Nanobody substitutions against a KTSC domain-containing protein

The target is a KTSC domain-containing protein from Hyphomicrobium sp. 32-62-53.

Target sequence: MIRLLHTLNKSVPLKDQGLEVWADDVTIAVIHHQGNARAFWRQCDGIFEFIPAGSTQPLYTVRDFDKVLERTNFYFDCR

Starting nanobody, numbered sequentially along the chain: QVQLQESGGGLVQPGGSLRLSCAASGTISSILLMGWYRQAPGKERELVASITSGGSTRYAESVEGRFTISRDNVKNTLYLQMNSLKPEDTAMYYCRDEQTLSWGQGTQVTVSS

All structures and binding effects here come from computation, not from experiment.

Trial 1. What does T57A+E98K do to the starting binder? T57 in CDR2 grazes target W22, and E98 in CDR3 lies loosely against target A37, F40 and A53. Result: The modelled interface improves, and this variant becomes the incumbent. A57 still grazes W22, while K98 hydrogen-bonds to the backbone of target G35. Binder S56 gains a hydrogen bond to W22, and binder L101 loses its packing on target A53. Lysine's reach to a backbone carbonyl may help, though neither substitution is tested alone.

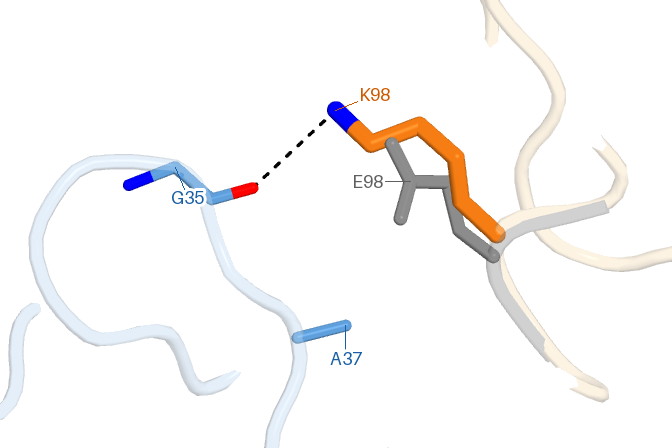
E98K beside target G35 and A37, with the old side chain in gray, the new one in orange and target residues in blue. The close-ups each come from a single predicted structure, whose polar contacts are dashed; some don't hold up in repeat predictions, and the text doesn't count them.

Trial 2. How does S50T fare? Binder S50, in CDR2, rests against target W22. Result: The modelled interface deteriorates sharply, and the incumbent stays. No reliable pose emerges for the variant. Threonine adds only a methyl group, which suggests little room for branching beside the tryptophan ring.

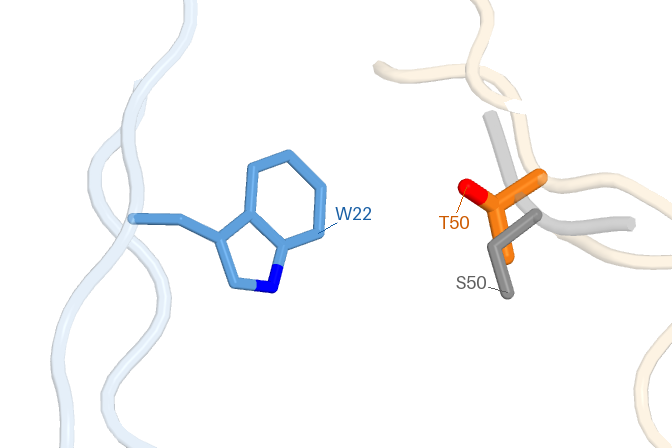
S50T beside target W22.

Trial 3. What follows from S56G+K98G? Binder S56 in CDR2 hydrogen-bonds to target W22 and packs against it and D24, while K98 bonds to the target's G35 backbone. Result: The variant is superior by the score and takes over as incumbent. The glycines only skim the target, at W22 and D24 for G56 and at A37 and F40 for G98. Binder Y37, in the framework, now hydrogen-bonds to target N36 and the G35 backbone, and binder L32 gains packing on target I51, although S50 eases off W22. The binder may be settling differently, with new contacts offsetting those lost.

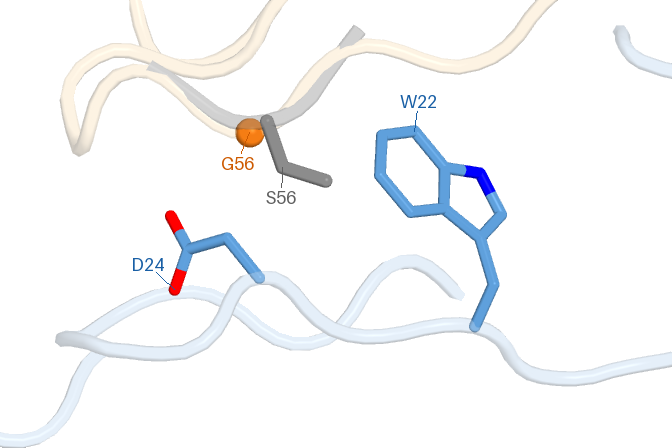
S56G with target W22 and D24.

Trial 4. What is the effect of L32I+Q99T? Binder L32 in CDR1 packs against target F40, R42 and I51. Q99 in CDR3 lies on F40 and hydrogen-bonds to the backbones of target G54 and S55. Result: The pair is far inferior by the score and is dropped. I32 trades R42 for target I28. T99 keeps the backbone-to-backbone bond with G54 but loses F40 and S55. Threonine is probably too short to stand in for glutamine, though the isoleucine may share the blame.

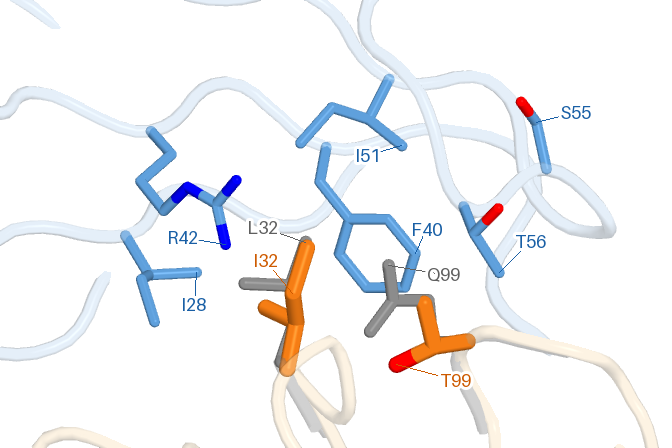
Q99T and L32I among target I28, F40, R42, I51, S55 and T56.

Trial 5. How does the binder respond to S53A+T100W? S53 in CDR2 brushes target I28, and T100 in CDR3 brushes target G54 and T56. Result: A large deterioration of the modelled interface leaves the incumbent in place. Binder A53 makes no lasting contact. W100 packs against target G54 and T56, but binder L101 loses its packing on target A53. The bulky ring may disturb CDR3, although the contacts do not clearly explain so large a loss.

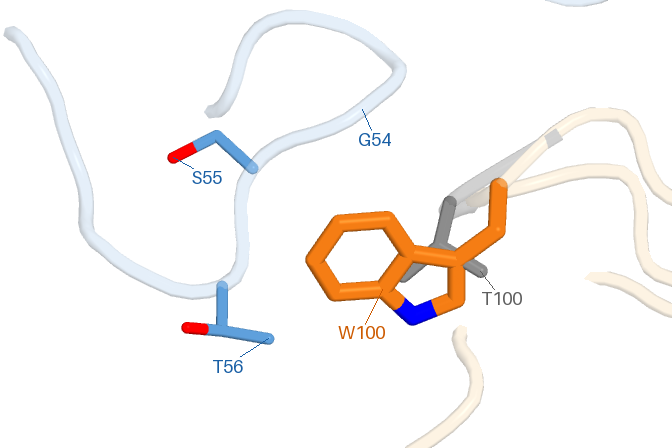
T100W against target G54, S55 and T56.

Trial 6. What happens with T52N+T100E? Binder T52 in CDR2 packs against target W22, D24 and I28 and hydrogen-bonds to D24, whereas T100 lies lightly on target G54 and T56. Result: The modelled interface deteriorates severely, so neither is kept. The variant cannot be placed with confidence. Threonine offers a hydroxyl for the aspartate and a methyl for nonpolar neighbours, a combination that asparagine may be unable to mimic.

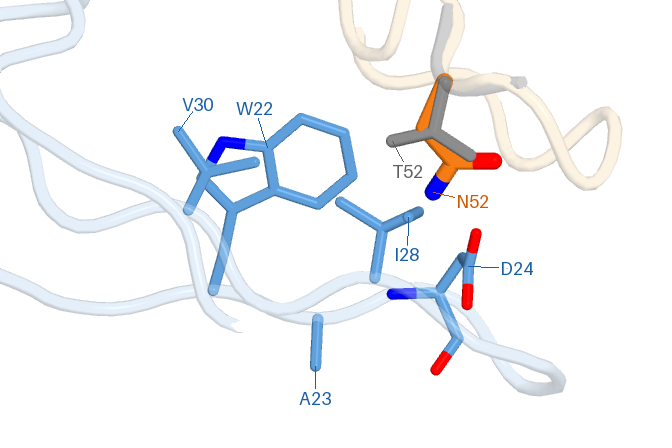
T52N, laid onto the earlier design's pose, with target W22, D24, I28 and V30.

Trial 7. Where does L32F+G98S lead? Binder L32 sits against target F40, R42 and I51, and G98 has marginal contact with target A37 and F40. Result: By the score it is much inferior, and the incumbent holds. There is no dependable pose to inspect. A rigid phenyl ring may fit poorly in the leucine's space, but the serine's part is unknown.

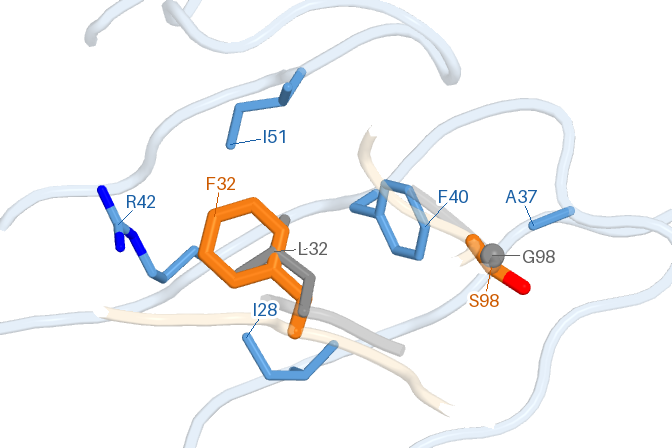
L32F and G98S with target I28, A37, F40, R42 and I51.

Trial 8. What comes of G54P+R58L, both in CDR2? Binder G54 skims target D24, V26, T27 and I28, and R58 packs against target W22. Result: The modelled interface deteriorates greatly, and the pair is discarded. No convincing pose is found. Proline restricts a backbone that glycine leaves free, and leucine lacks arginine's ability to lay a positive charge against an aromatic ring. Either could be responsible.

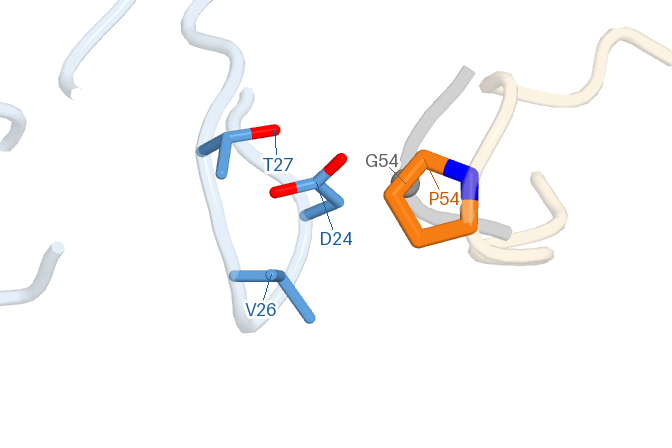
G54P, laid onto the earlier design's pose, near target D24, V26 and T27.

Trial 9. What does G98M change? Binder G98 lies just within reach of target A37 and F40. Result: The modelled interface improves, making this the new incumbent. M98 lightly touches those residues and target G35. Binder Y37 loses its hydrogen bond to the G35 backbone, and binder R96 loses one to target N36. The gain belongs to this substitution, yet the contacts do not explain it; a flexible nonpolar chain may loosely fill spare space.

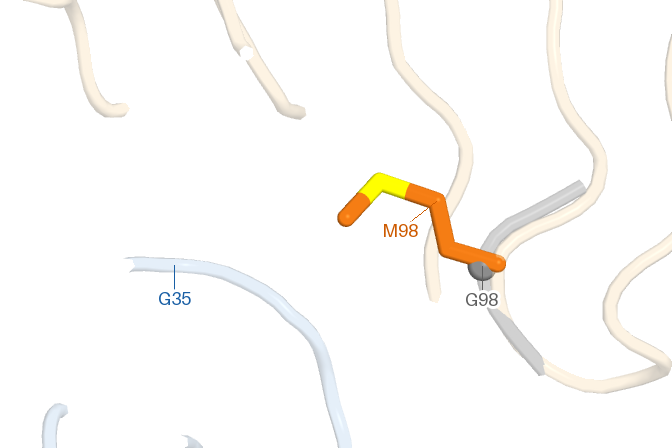
G98M beside target G35.

Trial 10. How does T100E behave alone? Binder T100 is in slight contact with target G54 and T56. Result: The modelled interface is essentially unchanged, and the incumbent remains. E100 packs against T56 without evident benefit. This tolerance points to T52N as the likelier cause in trial 6, although position 98 has changed since then.

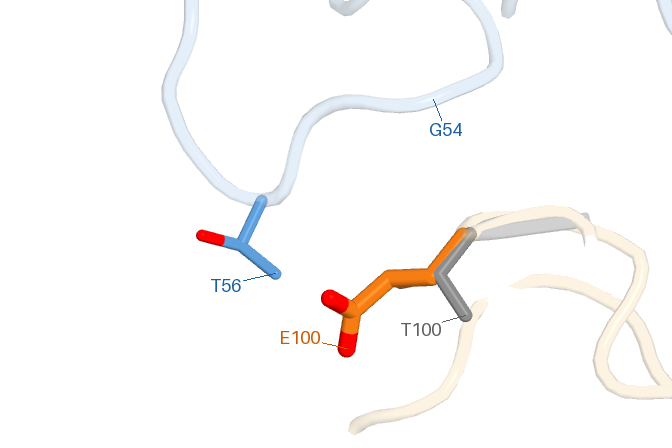
T100E with target G54 and T56.

Trial 11. What does L32I+G55D bring? Binder L32 rests on target F40, R42 and I51, and G55 in CDR2 grazes target D24. Result: The variant is inferior by the score and is set aside. I32 retains the leucine's partners and adds target I28, while D55 has no steady partner. An acid near D24 may be repelled, or isoleucine's branching may fit less well despite the added contact.

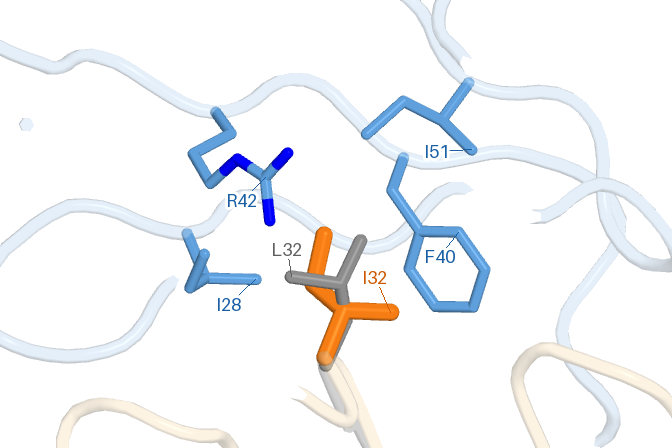
L32I among target I28, F40, R42 and I51.

Trial 12. How does G55S+G56S compare? Both binder glycines brush target D24, and G56 also brushes W22. Result: The two designs are about level by the score, so the incumbent stays. S55 has no stable contact, while S56 regains its packing on W22 and D24 and its hydrogen bond to W22. Packing is lost between binder L32 and target I51, binder L33 and target V30, and binder T52 and target D24. The gains and losses plausibly cancel.

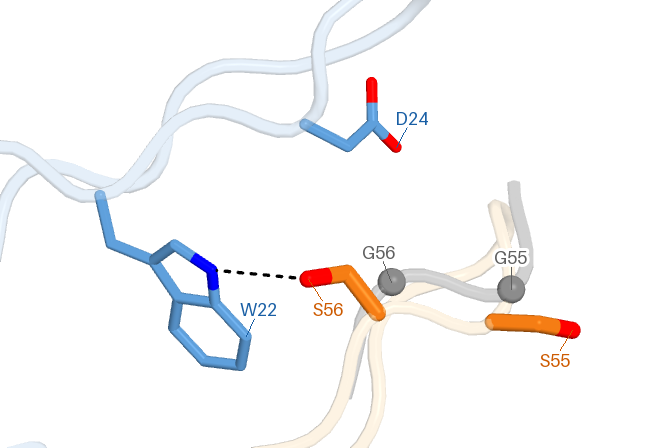
G56S and G55S with target W22 and D24.

Trial 13. What results from L33V+T52V? Binder L33 in CDR1 packs against target W22, V30 and F40. T52 contacts target W22 and I28 and hydrogen-bonds to D24. Result: The modelled interface deteriorates heavily, and both are rejected. The pose becomes uncertain. Valine shortens the reach into the hydrophobic patch at 33 and removes the hydroxyl at 52, and either loss could matter.

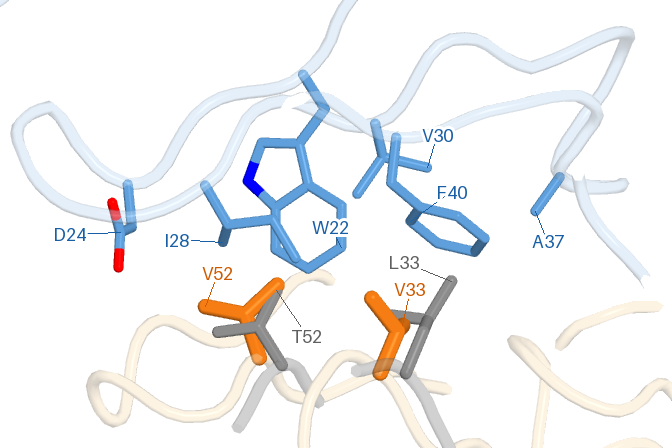
T52V and L33V with target W22, D24, I28, V30, A37 and F40.

Trial 14. What is the outcome of S50A+M98R? Binder S50 now only grazes target W22, and M98 lies lightly on target G35, A37 and F40. Result: It is far inferior by the score, leaving the incumbent as it is. No trustworthy pose is obtained. Serine's hydroxyl may matter at 50, or arginine may be hard to accommodate at 98. Charge alone is a weak explanation, since lysine was accepted there earlier.

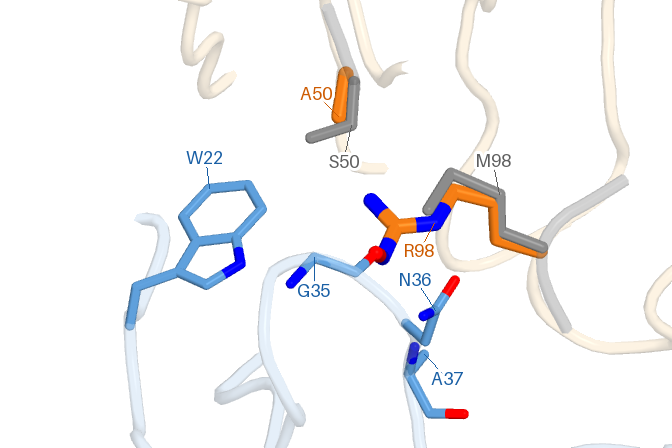
M98R and S50A near target W22, G35, N36 and A37.

Trial 15. How does L32I+T52S perform? Binder L32 contacts target F40, R42 and I51, while T52 packs on target W22, D24 and I28 and bonds to D24. Result: The modelled interface deteriorates, and the pair is not kept. I32 again swaps R42 for I28. S52 preserves the D24 hydrogen bond but no longer packs on W22, suggesting a role for threonine's methyl. Isoleucine at 32 has appeared only in inferior variants, though never alone.

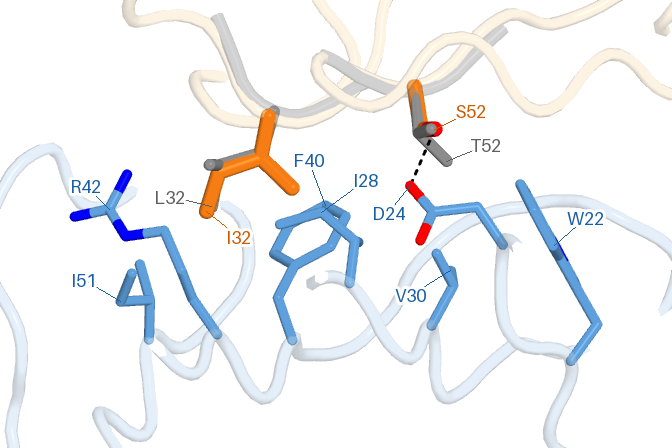
L32I and T52S with target W22, D24, I28, V30, F40, R42 and I51.

Trial 16. What difference does T100G make? Binder T100 sits at the fringe of target G54 and T56. Result: The modelled interface hardly changes, and the incumbent is retained. G100 just brushes G54. With glycine and glutamate both tolerated, this side chain seems to contribute little.

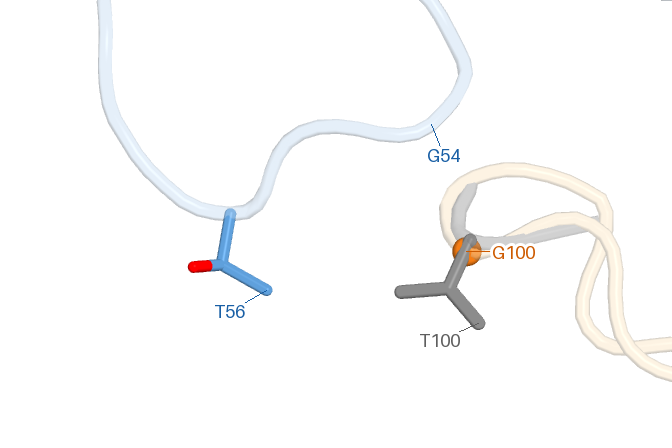
T100G beside target G54 and T56.

The best design is the incumbent from trial 9, which differs from the start by S56G+T57A+E98M. It is far superior to the start by the score, and its interface is predicted with moderate confidence.

Final sequence: QVQLQESGGGLVQPGGSLRLSCAASGTISSILLMGWYRQAPGKERELVASITSGGGARYAESVEGRFTISRDNVKNTLYLQMNSLKPEDTAMYYCRDMQTLSWGQGTQVTVSS

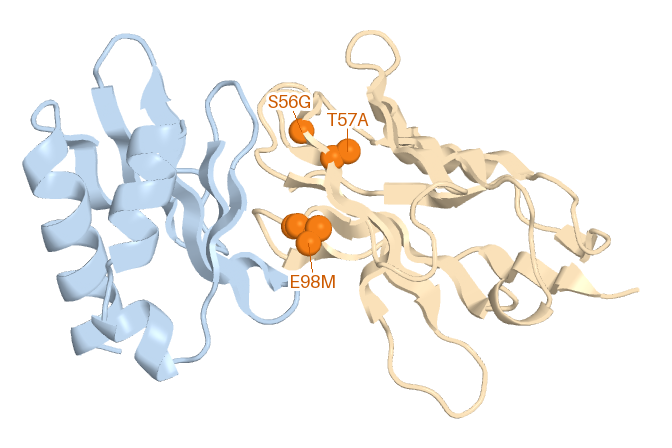
The whole final complex, with the target in pale blue, the binder in pale orange and side chains that differ from the start as orange spheres.

The predictions favor a binder that covers the target's exposed strand residues with well-fitted side chains. In CDR1, leucine at 32 meets target F40, R42 and I51, and leucine at 33 meets W22, V30 and F40. In CDR2, threonine at 52 combines packing on target W22 and I28 with a hydrogen bond to D24, while arginine at 58 lies against W22 and bonds to target H32. In CDR3, glutamine at 99 links target F40 to the G54 and S55 backbone, and leucine at 101 covers target A53 and G54. From the framework, Y37 bonds to target N36 and L47 packs on target G35.

The predicted gains come from the edges of this core, with small residues at binder 56 and 57 and methionine over glycine at 98. Position 100 accepts threonine, glutamate or glycine. The clearest thing to avoid is threonine in place of serine at binder 50. On evidence from paired substitutions only, the predictions also disfavor replacing L32, L33, T52, R58 or Q99, or introducing proline at 54, aspartate at 55, arginine at 98 or tryptophan at 100.